Redesigning an antibody Fv against a Corynebacterium DUF3263 domain-containing protein

Target sequence: MSMPASVNPENSALSERERAMLEFERQWWRHPGAKGEAIQDRFGVKPVRYFQQLNRLIEKPEALDFDPVLVRTLLRRREE

Starting Fv: VH: EVQLVESGGVLVKPGGSLKLSCAASGFTFSSYMMSWVRQTPEKRLEWVATISRKGNYQYYTDDVKGRFTVSRDNARNNLFLQMSHLRSEDTGIYYCSRIDVDGGKIFWGRGTTLTVSS VL: DIQMTQSPTSLSVSVGETVTITCRISENIDDYLAWYQQKEGKSPQLLVYAASNLADGVPSRFSGSGSGTQYSLKINSLQSEDFGNYYCQHYWGWLTTFGGGTKVEIK

Modelled complex:
């Protein structure tokens, strides 16, 4: 699968899904259940799998380049 | 009994347009993401498009972006694939598929055959 | 993007032989891998999901194994009804891809 036209070539290692996940994490969720429903609706996976994917994603240098503040925040929350 | 019945596949000239349909029954259609997967004459399976449960997110393989539109009608349990600017490389069997809630198991329809040829 | 390489492309074998088909993936997919069988003129059918779980009704001569980036489908004592095409599929995210397929045919 080729990358979308808007993808920065150095960030081409981030797939469309990976960028969508980081954009999704920028949103605020009123309740954990609401986030879970939105995860399944947008990404088609159960929350457990989504968070496994997110945990790998935020360790990538390309994710940090995409949104340093978000990624550092997510890494900090994971350590708590 | 879960059923997915595709229709609309025909012979079309290059550059033509066509809309494929899929009638779903035997399950709560609006609870599942749906996909189109095609099989080439060389027997390769290729993902084409996926649509979210509510229809508000659509995803496409690069080859079809800008040419194909996936949509759904949850009130009538139908999935659609609107195709335009068809190429000979679009020839194949098009399967409507239900993606299981855990994202793993695909339930496949019967397929409908599209031939794009002069 | 996750790349999948399925091998071999084809096998010519006799009834009773043991067959192994391999799928290599460019990233760890944590066992989110399925195998499908497609007989001539039919839709693909699920054989194995989650790398090693047999789907309902699948004979025990089929087995899946592997982890991480390499997975295998094994057919012990192949039967005449097992000839056809086999595909691996990852389902790590919403964008799924398939291996190139393996045609298993009579020698």
């Amino acid at each position: 699968m080729s990358m979308p036209a808007s993808v920065n070539p150095e960030n081409s290692a981030l797939s469309e899904r990976e960028r969508a996940m980081l954009e999704f994490e920028r949103q605020w969720w009123r309740h954990p259940g609401a986030k879970g429903e939105a995860i399944q609706d947008r990404f088609g996976v159960k929350p457990v799998r989504y968070f496994q994917q997110l945990n790998r994603l935020i360790e990538k240098p390309e994710a940090l380049d995409f949104d340093p503040v978000l990624v550092r925040t997510l890494l900090r929350r994971r350590e708590e | 009994e879960v059923q997915l019945v595709e229709s609309g596949g025909v012979l079309v000239k290059p550059g033509g347009s066509l809309k494929l349909s899929c009638a779903a029954s035997g399950f709560t259609f609006s609870s599942y993401m749906m996909s189109w997967v095609r099989q080439t004459p060389e027997k390769r399976l290729e993902w084409v498009a996926t649509i979210s449960r509510k229809g508000n997110y659509q995803y496409y393989t690069d080859d079809v972006k800008g040419r194909f539109t996936v949509s759904r009608d949850n009130a009538r349990n139908n999935l659609f694939l609107q195709m335009s600017h068809l190429r000979s490389e679009d020839t194949g069997i098009y399967y409507c598929s239900r993606i299981d809630v855990d994202g793993g198991k695909i339930f496949w329809g019967r397929g409908t055959t599209l031939t794009v040829s002069s | 993007d996750i790349q999948m390489t399925q091998s071999p492309t084809s096998l010519s074998v006799s009834v009773g032989e043991t067959v192994t088909i391999t799928c290599r993936i460019s990233e760890n997919i944590d066992d989110y891998l399925a195998w499908y069988q497609q007989k001539e003129g039919k839709s693909p059918q699920l054989l194995v999901y989650a790398a090693s779980n047999l789907a309902d009704g699948v004979p025990s001569r089929f087995s899946g194994s592997g982890s991480g980036t390499q997975y295998s489908l094994k057919i012990n004592s192949l039967q005449s009804e097992d000839f056809g095409n086999y595909y691996c599929q990852h389902y790590w995210g919403w964008l799924t891809t398939f291996g190139g397929g393996t045609k298993v045919e009579i020698k």

Heavy- and light-chain residues carry the prefixes H: and L:, and unprefixed residues belong to the target. Numbering is sequential along each chain.

The site on this DUF3263 protein spanned several helices and the G44–K46 loop. Initially, the heavy chain mainly met E37, Q40–R42 and that loop, while the light chain met R17, F43, R49, Q52, Q53 and R56. Every structure and effect here was computed by a prediction model, not measured. Each round started from the parent, the best design so far.

1. Per the model, H:Y57L with H:G104K probably impaired recognition severely. H:Y57 had rested against R42, and H:G104 had grazed R49. The variant could not be placed reliably. A lysine near R49 might be repelled, but neither replacement was tested alone.

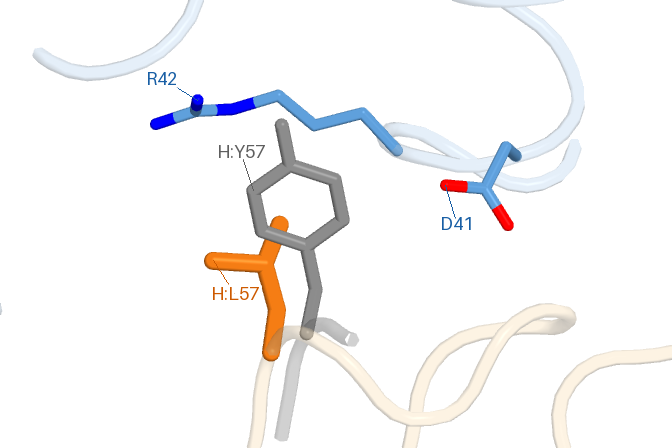
H:Y57L beside D41 and R42, with the old side chain gray, the new one orange and target residues blue. Dashes in these pictures mark polar contacts in a single prediction; the description keeps to bonds found in a majority of the models.

2. Given L:D30Y and L:Y91E, predicted binding dropped. L:D30 had formed a salt bridge with R56, and the L:Y91 backbone a hydrogen bond with R49. Tyrosine cannot make that bridge, but without a dependable structure the cause remained uncertain.

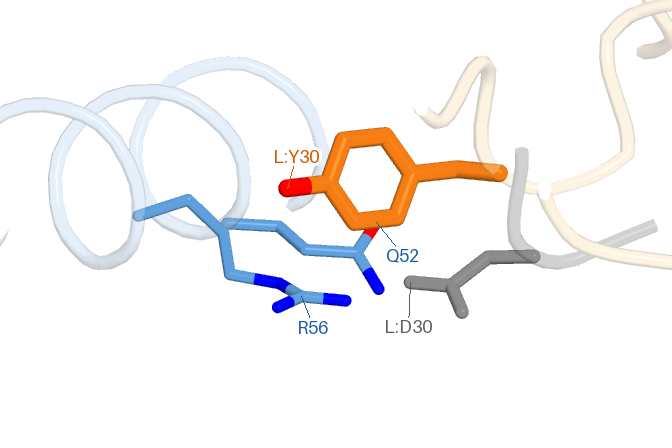
L:D30Y with Q52 and R56.

3. The replacements H:Y57F and L:W92G brought essentially no predicted change. Phenylalanine still lay against R42, suggesting the hydroxyl was dispensable. Glycine gave up tryptophan's packing against Q52, Q53 and R56, but its backbone still bonded to Q53 and now also to R17. New light-chain bonds to R49 may have compensated too.

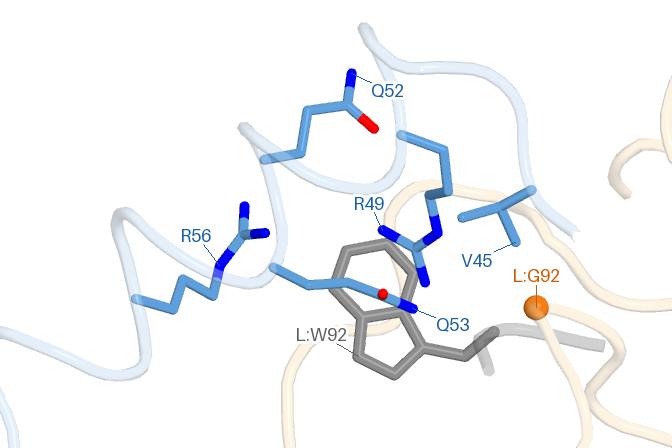
L:W92G with V45, R49, Q52, Q53 and R56.

4. With H:S52W, the binder was predicted to underperform the parent. Serine had only brushed D41, whereas tryptophan reached R42 and F43 and bonded to the R42 backbone. However, H:Y59 lost its own bond to that backbone and H:R53 its salt bridge with E37, so the bulk probably disturbed its neighbors.

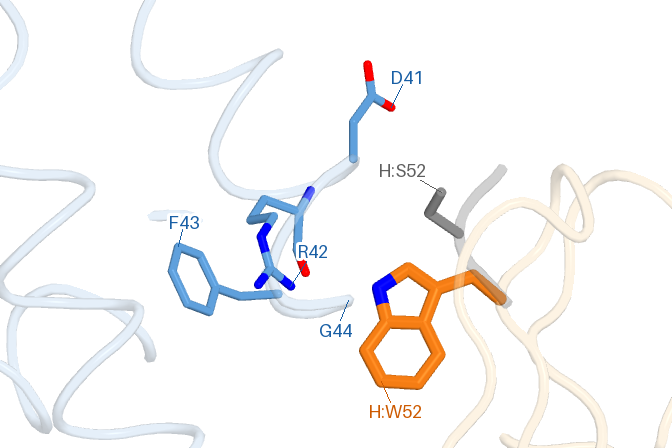
H:S52W with D41, R42, F43 and G44.

5. L:G93L left the modelled interaction about the same. Glycine had skimmed R17 and Q53; leucine pressed against both, plus E18 and M21. The binding pose shifted, and the added contacts brought no net gain.

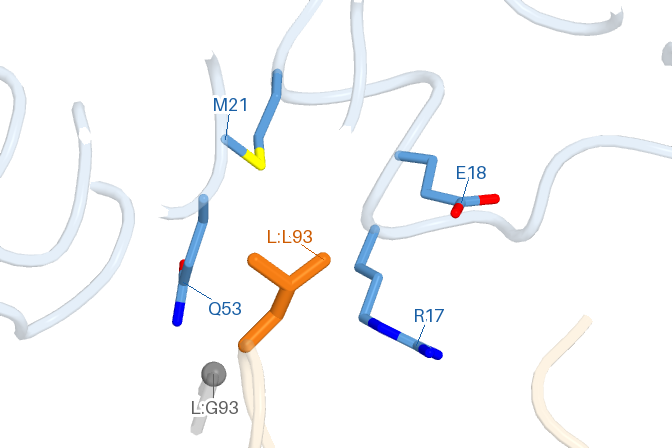
L:G93L with R17, E18, M21 and Q53.

6. According to the model, H:Y57S with L:D30G probably harmed recognition greatly. The pair removed both the ring against R42 and the charge paired with R56. Either loss could have mattered, and no trustworthy pose emerged.

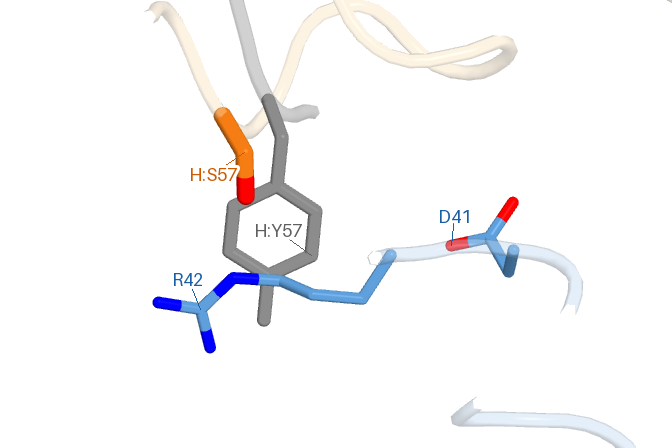
H:Y57S beside D41 and R42.

7. Given L:W94R, computed binding fell sharply. Tryptophan had lain against R17 and F43. The variant's placement was uncertain, but exchanging a broad aromatic surface for a positive charge near R17 plausibly cost packing and added repulsion.

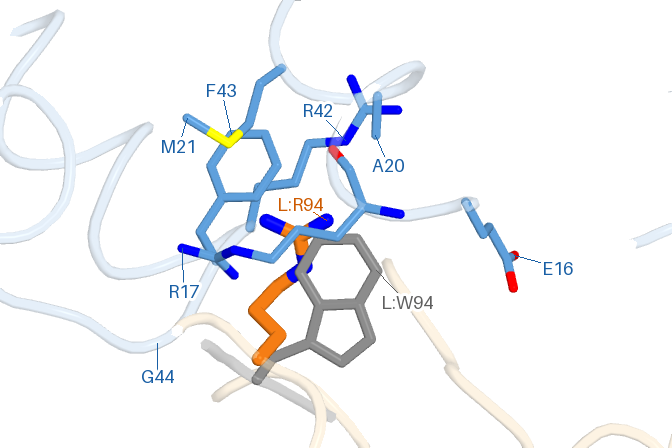
L:W94R laid onto the parent's pose, with E16, R17, A20, M21 and R42–G44.

8. The replacement H:N56H made no appreciable difference to predicted binding. Histidine, like asparagine, scarcely reached D41, suggesting a peripheral position. A new contact between L:L95 and R17 brought no evident benefit.

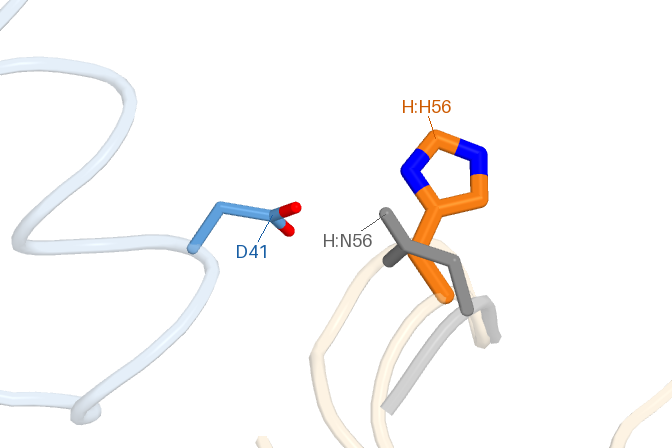
H:N56H beside D41.

9. With L:Y32E and L:W92F, the modelled binder performed like the parent. Glutamate kept tyrosine's packing against R49, added a salt bridge to it, and hydrogen-bonded to Q53 instead of Q52. Phenylalanine retained Q53 but traded Q52 and R56 for R17, M21 and V45, while L:N28 lost its bond to R56. Gains and losses may have cancelled.

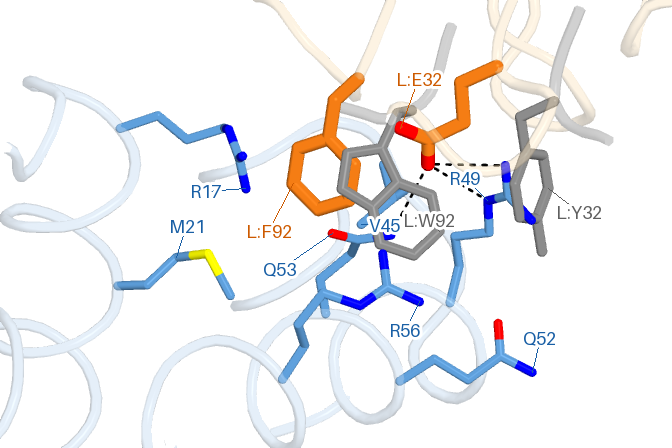
L:W92F and L:Y32E with R17, M21, V45, R49, Q52, Q53 and R56.

10. L:I29R with L:Y91P strengthened the predicted interaction, and both were carried forward. Isoleucine had hardly touched R56, whereas L:R29 bonded to it through its backbone. Proline preserved the backbone bond to R49. Nearby, L:D30 switched its salt bridge from R56 to R49 and bonded to Q53, and the L:W92 backbone engaged R17. The benefit may therefore have come from rearranged loops.

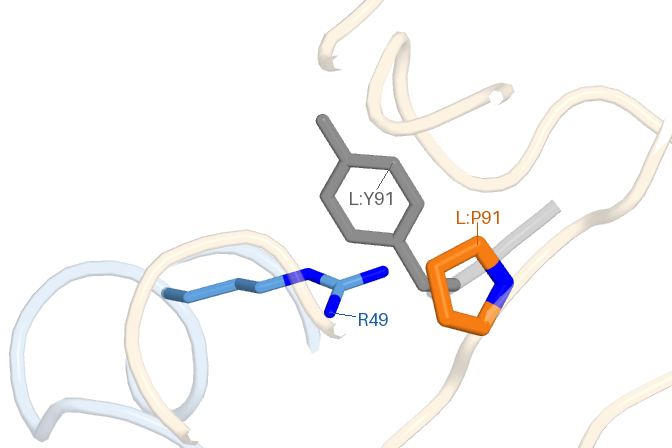
L:Y91P beside R49.

11. Per the model, L:P91F with L:G93L probably enhanced recognition, and this variant became the parent. Phenylalanine exchanged the backbone bond to R49 for packing against G44 and V45. Leucine settled against R17, M21 and F43, where glycine had offered little. Covering this largely nonpolar patch apparently outweighed lost heavy-chain salt bridges to D41 and E16. Since L:G93L alone was neutral in round 5, any contribution from it probably depended on its neighbors.

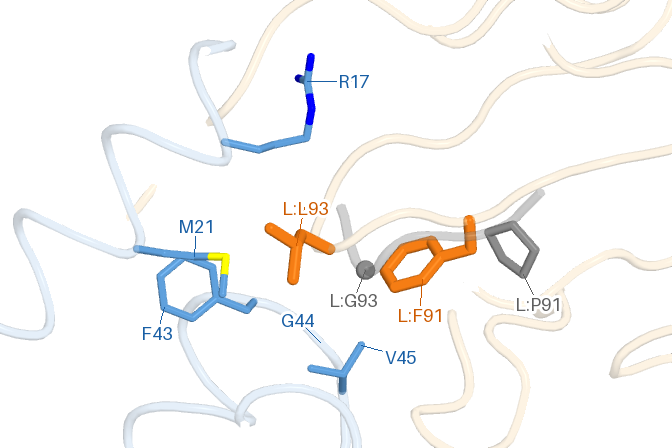
L:G93L and L:P91F with R17, M21, F43, G44 and V45.

12. Given L:W92S, predicted binding rose, and the replacement was kept. Tryptophan had leaned on S15, R17 and E18 and bonded to Q53. Serine hydrogen-bonded to both R17 and Q53, while L:L93 gained contact with Q53 and H:K65 regained its bridge to E16. A small polar residue seemingly suited these polar partners and left the leucine more room.

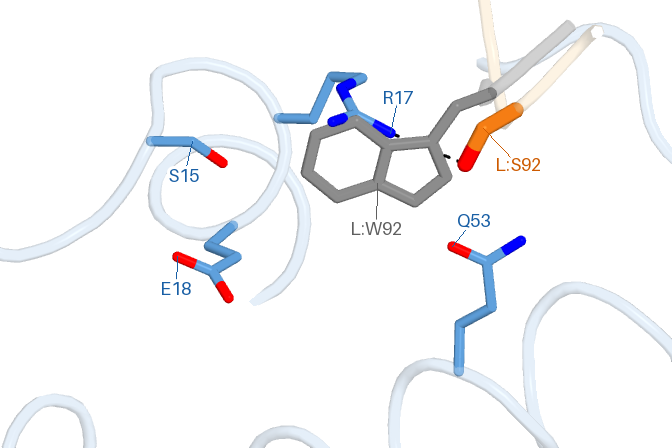
L:W92S with S15, R17, E18 and Q53.

13. The replacements L:F91Y and L:L95R produced a steep predicted decline. Tyrosine bonded to the G44 backbone but lost V45. Arginine still touched R17, as leucine had, but brought like charges together, and L:S92 lost its bond to R17. Repulsion and poorer packing may both have contributed.

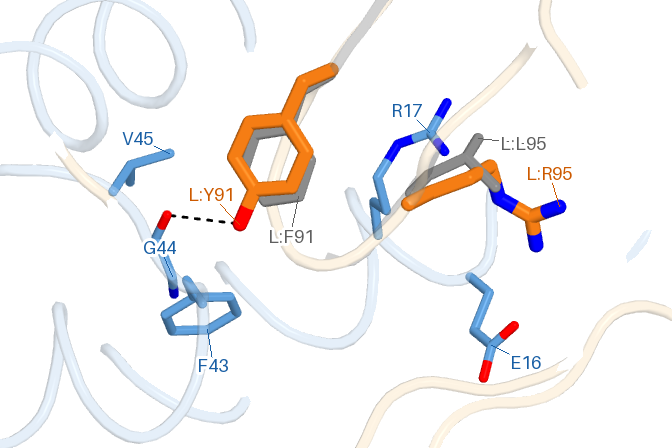
L:F91Y and L:L95R with E16, R17, F43, G44 and V45.

14. With L:Y32H and L:L95I, the binder was predicted to fall far short of the parent. Both positions kept their partners, R49 and R17 respectively, and histidine even added a hydrogen bond. L:W94 lost its backbone bond with F43, but the contacts did not readily explain so large a drop.

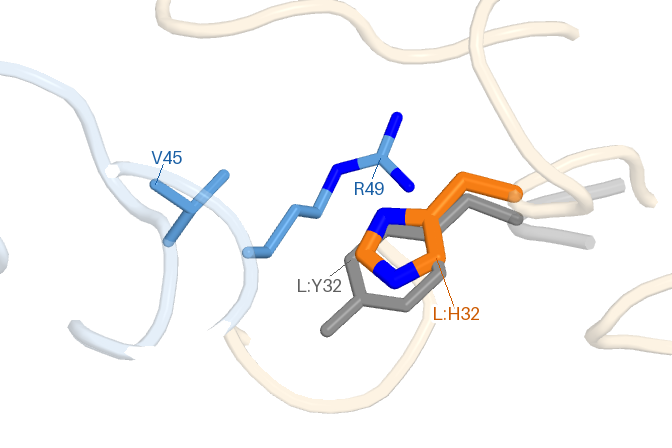
L:Y32H with V45 and R49.

15. L:R29I with L:L93G weakened the modelled interaction. Both restored starting residues. Arginine had by now only grazed R56, and isoleucine made no lasting contact. Glycine surrendered leucine's packing against R17, M21, F43, V45 and Q53, the likelier cause, though not an isolated one. New heavy-chain salt bridges to D41 and K46 did not make up the difference.

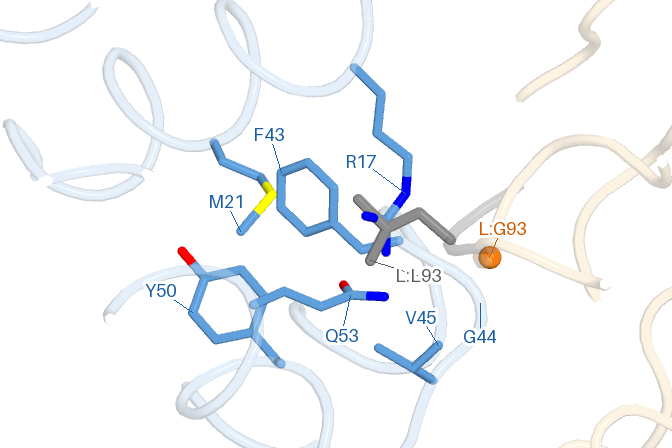
L:L93G with R17, M21, F43–V45, Y50 and Q53.

16. In the model, H:M33E probably impaired recognition severely. Methionine had covered F43 and G44, which glutamate hardly reached. The pose moved, and H:S52 and H:R53 lost contacts with D41. A carboxylate was presumably ill suited to this uncharged surface.

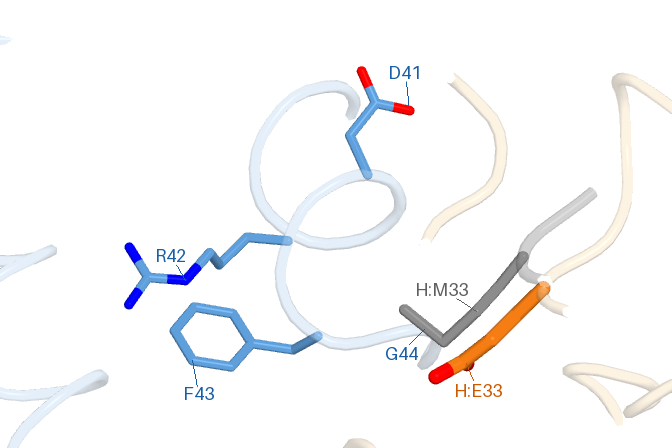
H:M33E with D41, R42, F43 and G44.

17. Given H:G104E and L:L95R, expected binding dropped. Neither H:G104 nor its replacement held a steady contact, and arginine lost leucine's contact with R17. H:V101 released G44 and V45 as H:D102 engaged that loop. As in round 13, arginine may have been unwelcome near R17, although it was never tried alone.

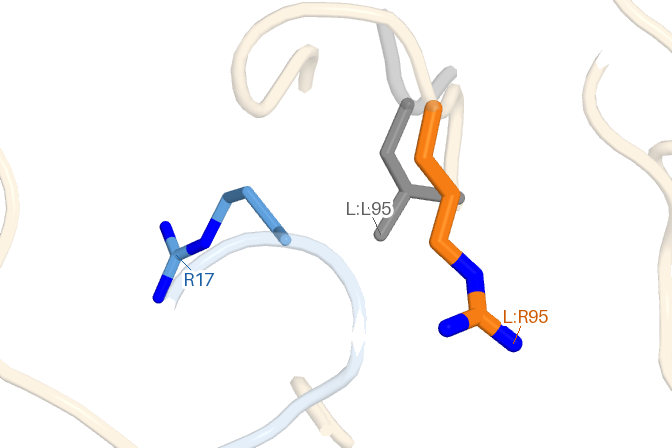
L:L95R with R17.

The best design came from round 12 and was predicted to bind far better than the start, with a confidently modelled interface. It carried L:I29R, L:Y91F, L:W92S and L:G93L, with the heavy chain unchanged.

Final Fv: VH: EVQLVESGGVLVKPGGSLKLSCAASGFTFSSYMMSWVRQTPEKRLEWVATISRKGNYQYYTDDVKGRFTVSRDNARNNLFLQMSHLRSEDTGIYYCSRIDVDGGKIFWGRGTTLTVSS VL: DIQMTQSPTSLSVSVGETVTITCRISENRDDYLAWYQQKEGKSPQLLVYAASNLADGVPSRFSGSGSGTQYSLKINSLQSEDFGNYYCQHFSLWLTTFGGGTKVEIK

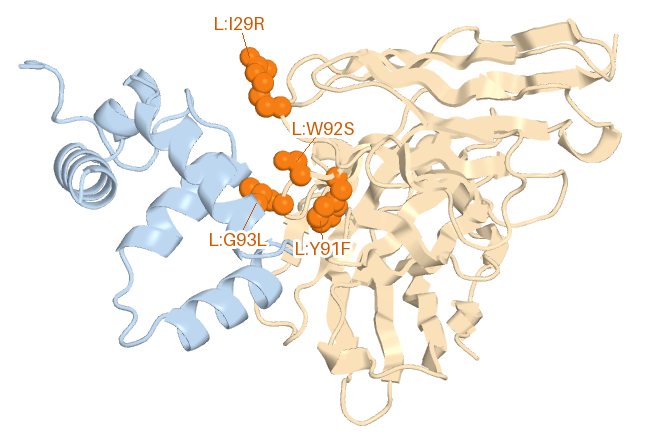
The whole final complex, with the target pale blue, the binder pale orange and side chains differing from the start as orange spheres.

Against this target, the predictions favored nonpolar cover over M21 and F43–V45, supplied by L:F91, L:L93, L:W94, H:M33 and H:V101. Beside that patch, they favored small, polar L:S92 bonding to R17 and Q53, with uncharged L:L95 against R17. Elsewhere, H:S52–H:K54 held D41, H:Y57 and H:Y59 held R42, H:K65 paired with E16, and L:Y32 lay against R49.

Single replacements argued against arginine at L:W94, glutamate at H:M33 and tryptophan's bulk at H:S52. Paired replacements suggested, less firmly, keeping a ring at H:Y57, aspartate at L:D30 and glycine at H:G104, and avoiding positive charge at L:L95. Overall, the predictions favored preserving the nonpolar core, whose loss extra polar bonds did not repay.